# Fitting a nanobody to a manganese transport regulator

The surface this nanobody covers is mostly helical, with acidic and basic side chains scattered among leucines and an isoleucine, and a few polar loop residues alongside. It belongs to a manganese transport regulator from Erysipelotrichia.

Target sequence: MKKTSKAIEDYLEAFYILYNNKEPLESARVSRLLNVSRPAVNKATHELMRLGFINKTPYSEIEFTPSGKRIAKKVYHRHTTLKKYLLSLGVSEKNADRDCCLIEHVLSEETFKKIENLVKEK

Starting nanobody: QVQLVESGGGLVQAGGSLKVSCAASGRTIKNYSVAWFRQAPGKEREFVSGITSYGGTKYADSVKGRFTISRDNTKNTVSLQMDSLKPEDTAVYYCAAALTRRADRWGSEYFDYWGQGTQVTVSS

Residues are numbered sequentially along each chain, without an antibody numbering scheme. Every structure and binding effect here comes from computation, not measurement. Each design adds substitutions to the template, the best sequence so far, and is compared with it.

## The loops and their starting contacts

What does Tyr32Arg/Arg102Leu do to the starting nanobody? The calculation strongly disfavors it. In the template, CDR1's Tyr32 lies against target Glu23 and hydrogen-bonds to it, while CDR3's Arg102 forms a salt bridge with target Asp10 and touches Leu34 and Cys101. The new design has no reliable modelled placement, so its contacts are unknown, and neither substitution can be blamed alone.

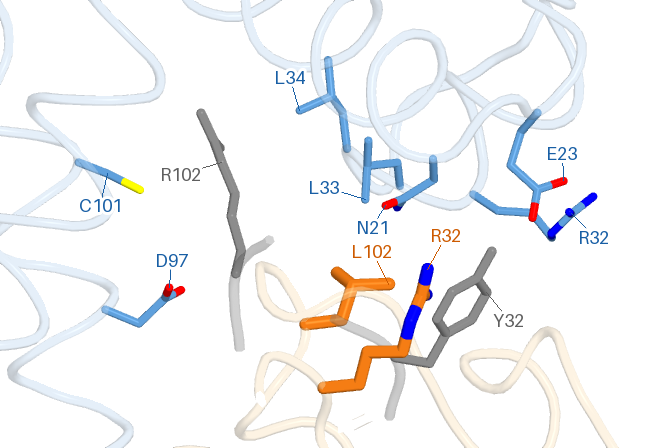
Tyr32Arg/Arg102Leu near target Glu23, Leu34 and Cys101, with old side chains gray, new ones orange and target residues blue. The close-ups each come from a single predicted structure, whose polar contacts are dashed; the description keeps to bonds found in a majority of the models.

How about Leu99Met/Arg102Pro, both in CDR3? This pair is also disfavored. The template's Leu99 nestles among target Ile17, Leu18, Asn21 and Glu23. Methionine is more flexible than leucine and proline restricts the backbone, so either might unsettle the loop, but the modelled complex is too uncertain to tell.

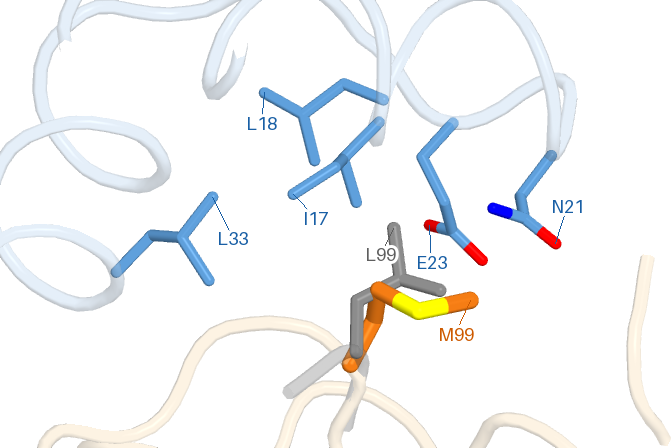
Leu99Met beside target Ile17, Leu18, Asn21 and Glu23.

Is there room for Ala103Tyr? The calculation is essentially indifferent, and the template stays. Binder Ala103 makes a backbone hydrogen bond to target Asp97, whereas tyrosine rests against target Glu93 and Lys94. The added packing may roughly offset the lost bond.

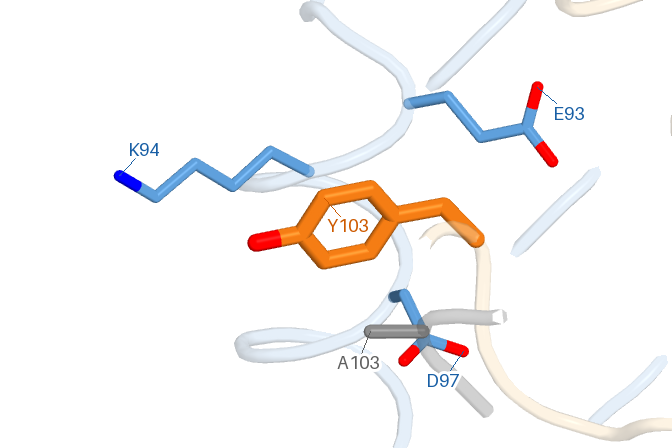
Ala103Tyr with target Glu93, Lys94 and Asp97.

## Around target Glu93 and Asp97

What happens with Gly56Lys in CDR2? It is heavily disfavored by the calculation. The backbone of Gly56 hydrogen-bonds to target Glu93, and with lysine there is no dependable model of the complex. A positive charge near glutamate looks attractive, but this loop may need glycine's small size or backbone freedom.

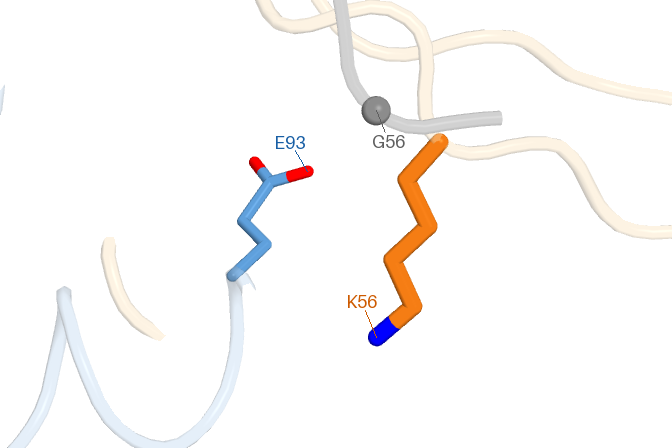
Gly56Lys next to target Glu93.

What follows from replacing two CDR3 arginines through Arg102Val/Arg105Ser? The design is neither favored nor disfavored, and is not kept. Val102 gives up arginine's contacts with target Asp10, Leu34 and Cys101 and only grazes Asp97. Ser105 loses the contact with target Asn35 and finds no steady partner. Neither arginine seems essential in this template.

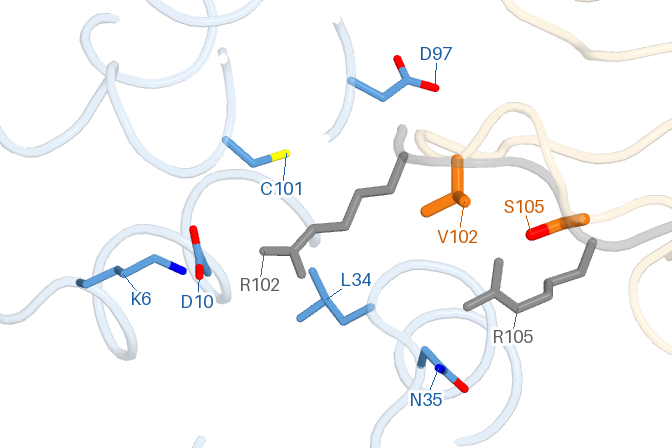
Arg102Val/Arg105Ser with target Asp10, Leu34, Asn35 and Asp97.

Does Thr52Asn, in CDR2, make a difference? The calculation strongly favors it, and it becomes the template. Threonine both touches and hydrogen-bonds to target Glu93, while asparagine keeps just the hydrogen bond. Binder Gly56 loses its own bond to Glu93, and binder Tyr54 gains contact with target Lys84. The longer amide may let the loop settle differently, though these contacts hardly explain so large a gain.

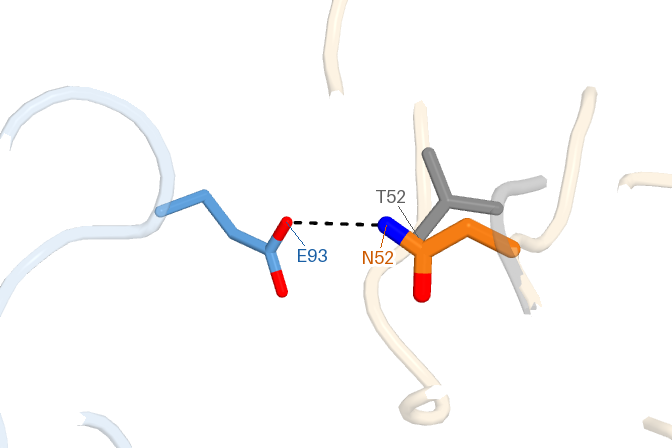
Thr52Asn beside target Glu93.

## CDR3 along target Ile17, Leu33 and Leu34

How does the new template respond to Leu99Pro? This substitution is strongly disfavored. Leucine's snug fit against target Ile17, Leu18, Asn21 and Glu23 gives way to glancing contacts. Binder Asn31 loses its hydrogen bond to target Asn21, and binder Arg101 trades salt bridges with target Asp10 and Glu13 for contacts with Leu33 and the Arg32 backbone. Binder Arg102 also ends up near the like charge of target Lys6. Proline probably both removes hydrophobic packing and reshapes the loop.

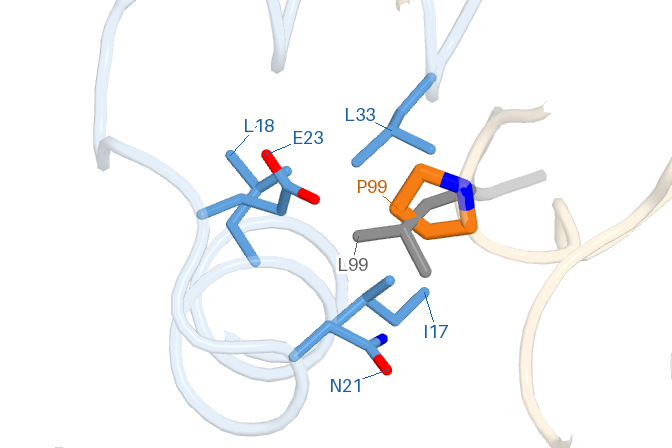
Leu99Pro among target Ile17, Leu18, Asn21, Glu23 and Leu33.

And Arg102His/Ala103Ser? The pair is favored by the calculation and carried forward. In the Asn52 template, binder Arg102 lies against target Asp97 and binder Ala103 against target Glu93. Histidine instead hydrogen-bonds to the backbone of target Leu33, while serine lightly brushes target Lys83, Glu93 and Asp97. Binder Tyr110 loses contact with target Arg32. The new hydrogen bond may help, but the two substitutions' effects cannot be separated.

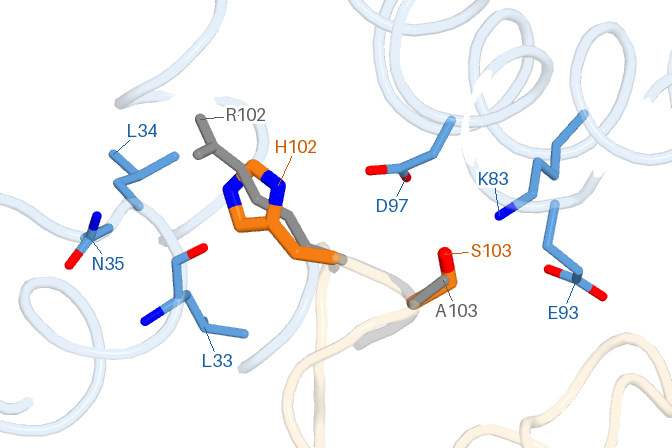
Arg102His/Ala103Ser with target Leu33, Lys83, Glu93 and Asp97.

What if His102Phe makes that ring nonpolar? The calculation favors this too, so Phe102 joins the template. The bond to target Leu33 is replaced by packing against Leu34. Elsewhere, binder Ser103 settles onto target Glu93, and binder Arg101 stops packing against target Glu13. A hydrophobic ring plausibly suits the leucine surface better than a polar one.

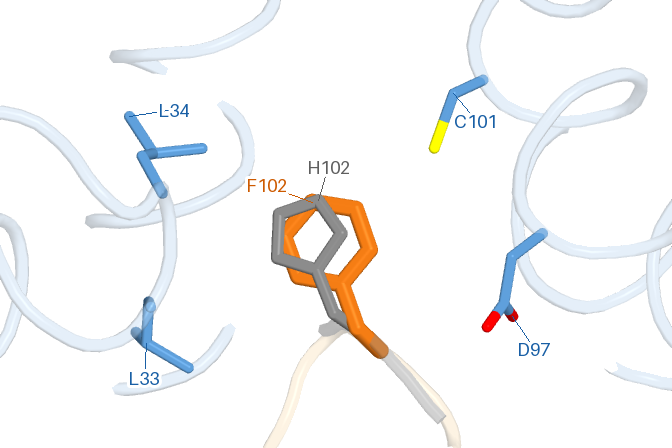
His102Phe near target Leu33, Leu34, Asp97 and Cys101.

## The target's loops and acidic patch

Where does Arg27Ile/Arg105Tyr lead? To a design the calculation disfavors. CDR1's Arg27 forms a salt bridge with target Glu23, hydrogen-bonds to the Asn21 backbone and lies along Lys22, whereas isoleucine scarcely reaches Glu23. Binder Tyr105 turns a faint contact with target Asn35 into packing and a hydrogen bond. The loss at position 27 likely outweighs that gain, although neither substitution is tested alone.

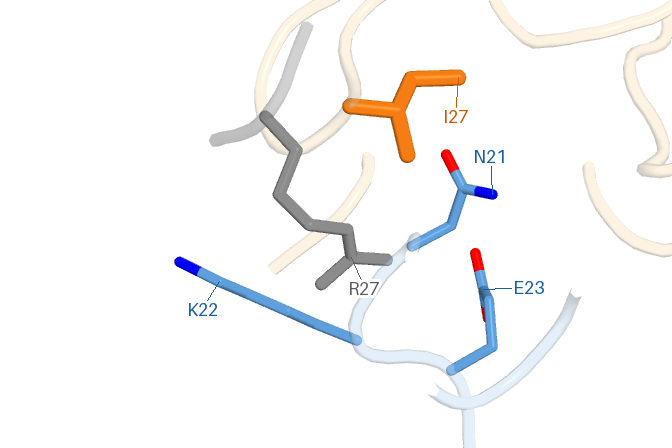
Arg27Ile beside target Asn21, Lys22 and Glu23.

Can a ring stand in for a charge, as in Arg101Tyr? The result is about even, and the template keeps arginine. Binder Arg101 forms salt bridges with target Asp10, Glu13 and Glu104 and leans on Leu33, Leu34 and His79. Tyrosine loses the bridges, retains that packing and adds target Glu13, Ile17 and Cys101. Broader packing apparently compensates for the charge pairing.

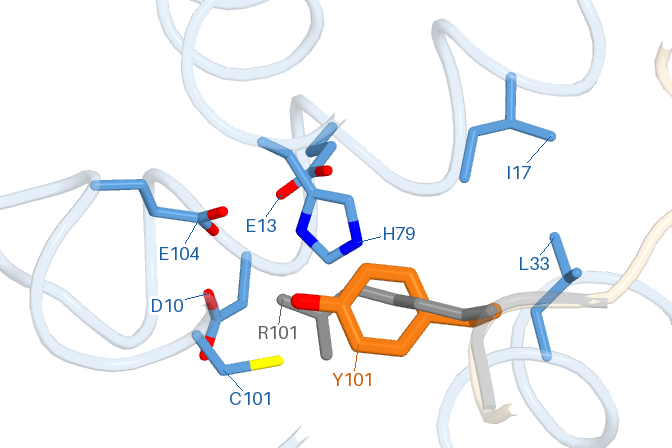
Arg101Tyr with target Asp10, Glu13, Ile17, His79 and Glu104.

## The helix carrying target Lys83 and Leu87

What is the effect of Tyr54Asn in CDR2? It is disfavored by the calculation. Tyrosine spans target Lys83, Lys84 and Leu87, while asparagine reaches only Leu87. Lysine's long hydrocarbon stem makes a good surface for a ring, and the smaller amide probably leaves too much of it uncovered.

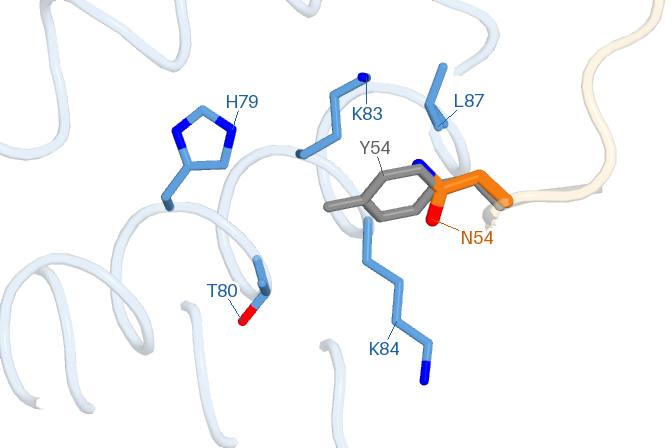
Tyr54Asn against target Lys83, Lys84 and Leu87.

## Around target Leu34 and Asn35

Does removing a side chain with Arg105Gly matter? Yes, the calculation disfavors it. Binder Arg105 only skims target Asn35, glycine makes no lasting contact, and binder Arg101 gains packing on target Ile17. These contacts do not explain the decline. Since serine is tolerated here in an earlier paired design, glycine's extra flexibility is one possible cause.

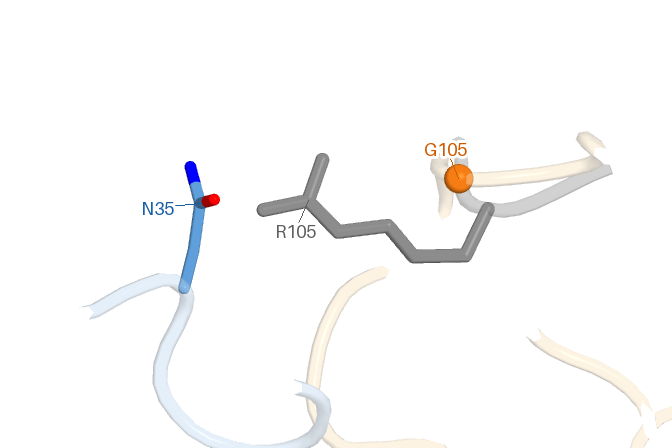
Arg105Gly near target Asn35.

How does Phe102Leu fare? It comes out roughly level, so phenylalanine stays. Leucine contacts target Asp97 instead of Leu34, while binder Arg101 shifts its packing from target Leu33 to Glu13 and Ile17. The loop seems able to accommodate either hydrophobic side chain.

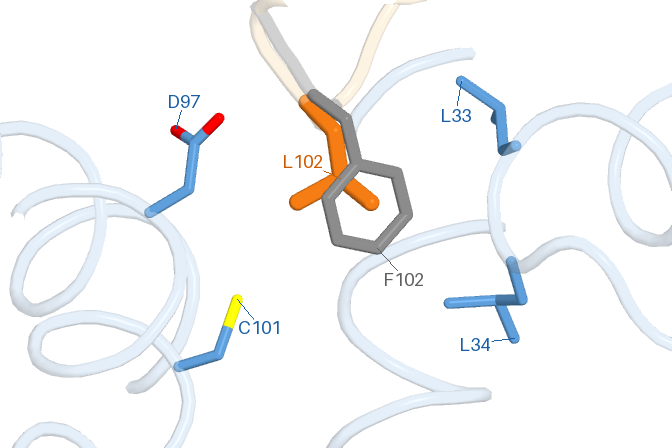
Phe102Leu with target Leu33, Leu34, Asp97 and Cys101.

What comes of Phe102Tyr/Arg105Gln? The calculation favors the pair, and both are kept. Tyr102 retains the contact with target Leu34 and extends to Asp97 and Cys101. Where arginine hardly met target Asn35, Gln105 hydrogen-bonds to it and to the backbone of target Arg32 and Leu33. Binder Tyr110 also gains a hydrogen bond to Asn35. Glutamine's amide can both donate and accept such bonds, which may suit this site, but either substitution could account for the gain.

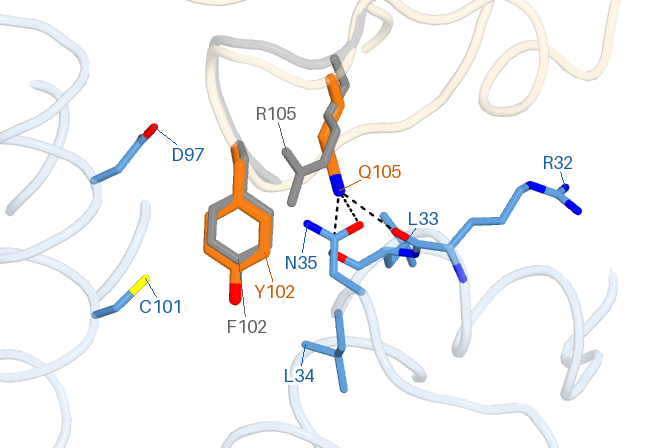
Phe102Tyr/Arg105Gln with target Arg32, Leu33, Leu34, Asn35, Asp97 and Cys101.

## The whole interface

The best design overall carries Thr52Asn/Arg102Tyr/Ala103Ser/Arg105Gln. It is strongly favored by the calculation over the starting nanobody, and its interface is predicted with confidence.

Final sequence: QVQLVESGGGLVQAGGSLKVSCAASGRTIKNYSVAWFRQAPGKEREFVSGINSYGGTKYADSVKGRFTISRDNTKNTVSLQMDSLKPEDTAVYYCAAALTRYSDQWGSEYFDYWGQGTQVTVSS

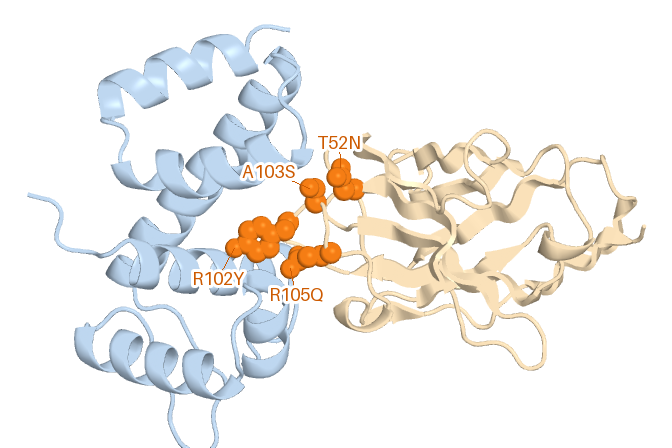
The final complex, with the target pale blue, the binder pale orange and side chains that differ from the start as orange spheres.

Around target Asn21 and Glu23, the predictions favor hydrophobic packing with polar partners close by. Binder Leu99 covers target Ile17 and Leu18, while binder Arg27, Asn31, Tyr32 and Tyr113 supply hydrogen bonds and charge pairing. In CDR2, they favor asparagine at 52 facing target Glu93, a ring at 54 over target Lys83 and Leu87, and glycine over lysine at 56.

In CDR3, position 101 accepts arginine or tyrosine, and 102 does well with a bulky, largely hydrophobic side chain. The best predicted combination joins Tyr102 with Ser103, which hydrogen-bonds to target Asp97, and Gln105, which bonds to target Asn35 and the nearby backbone. Binder Asp112 pairs with target Arg29 and Arg32, though it is never varied.

The predictions argue against proline at binder position 99, a small polar residue at 54 and glycine at 105. Less certainly, because the evidence comes from paired substitutions, they also favor leaving the binder's Arg27 and Tyr32 in place against target Glu23.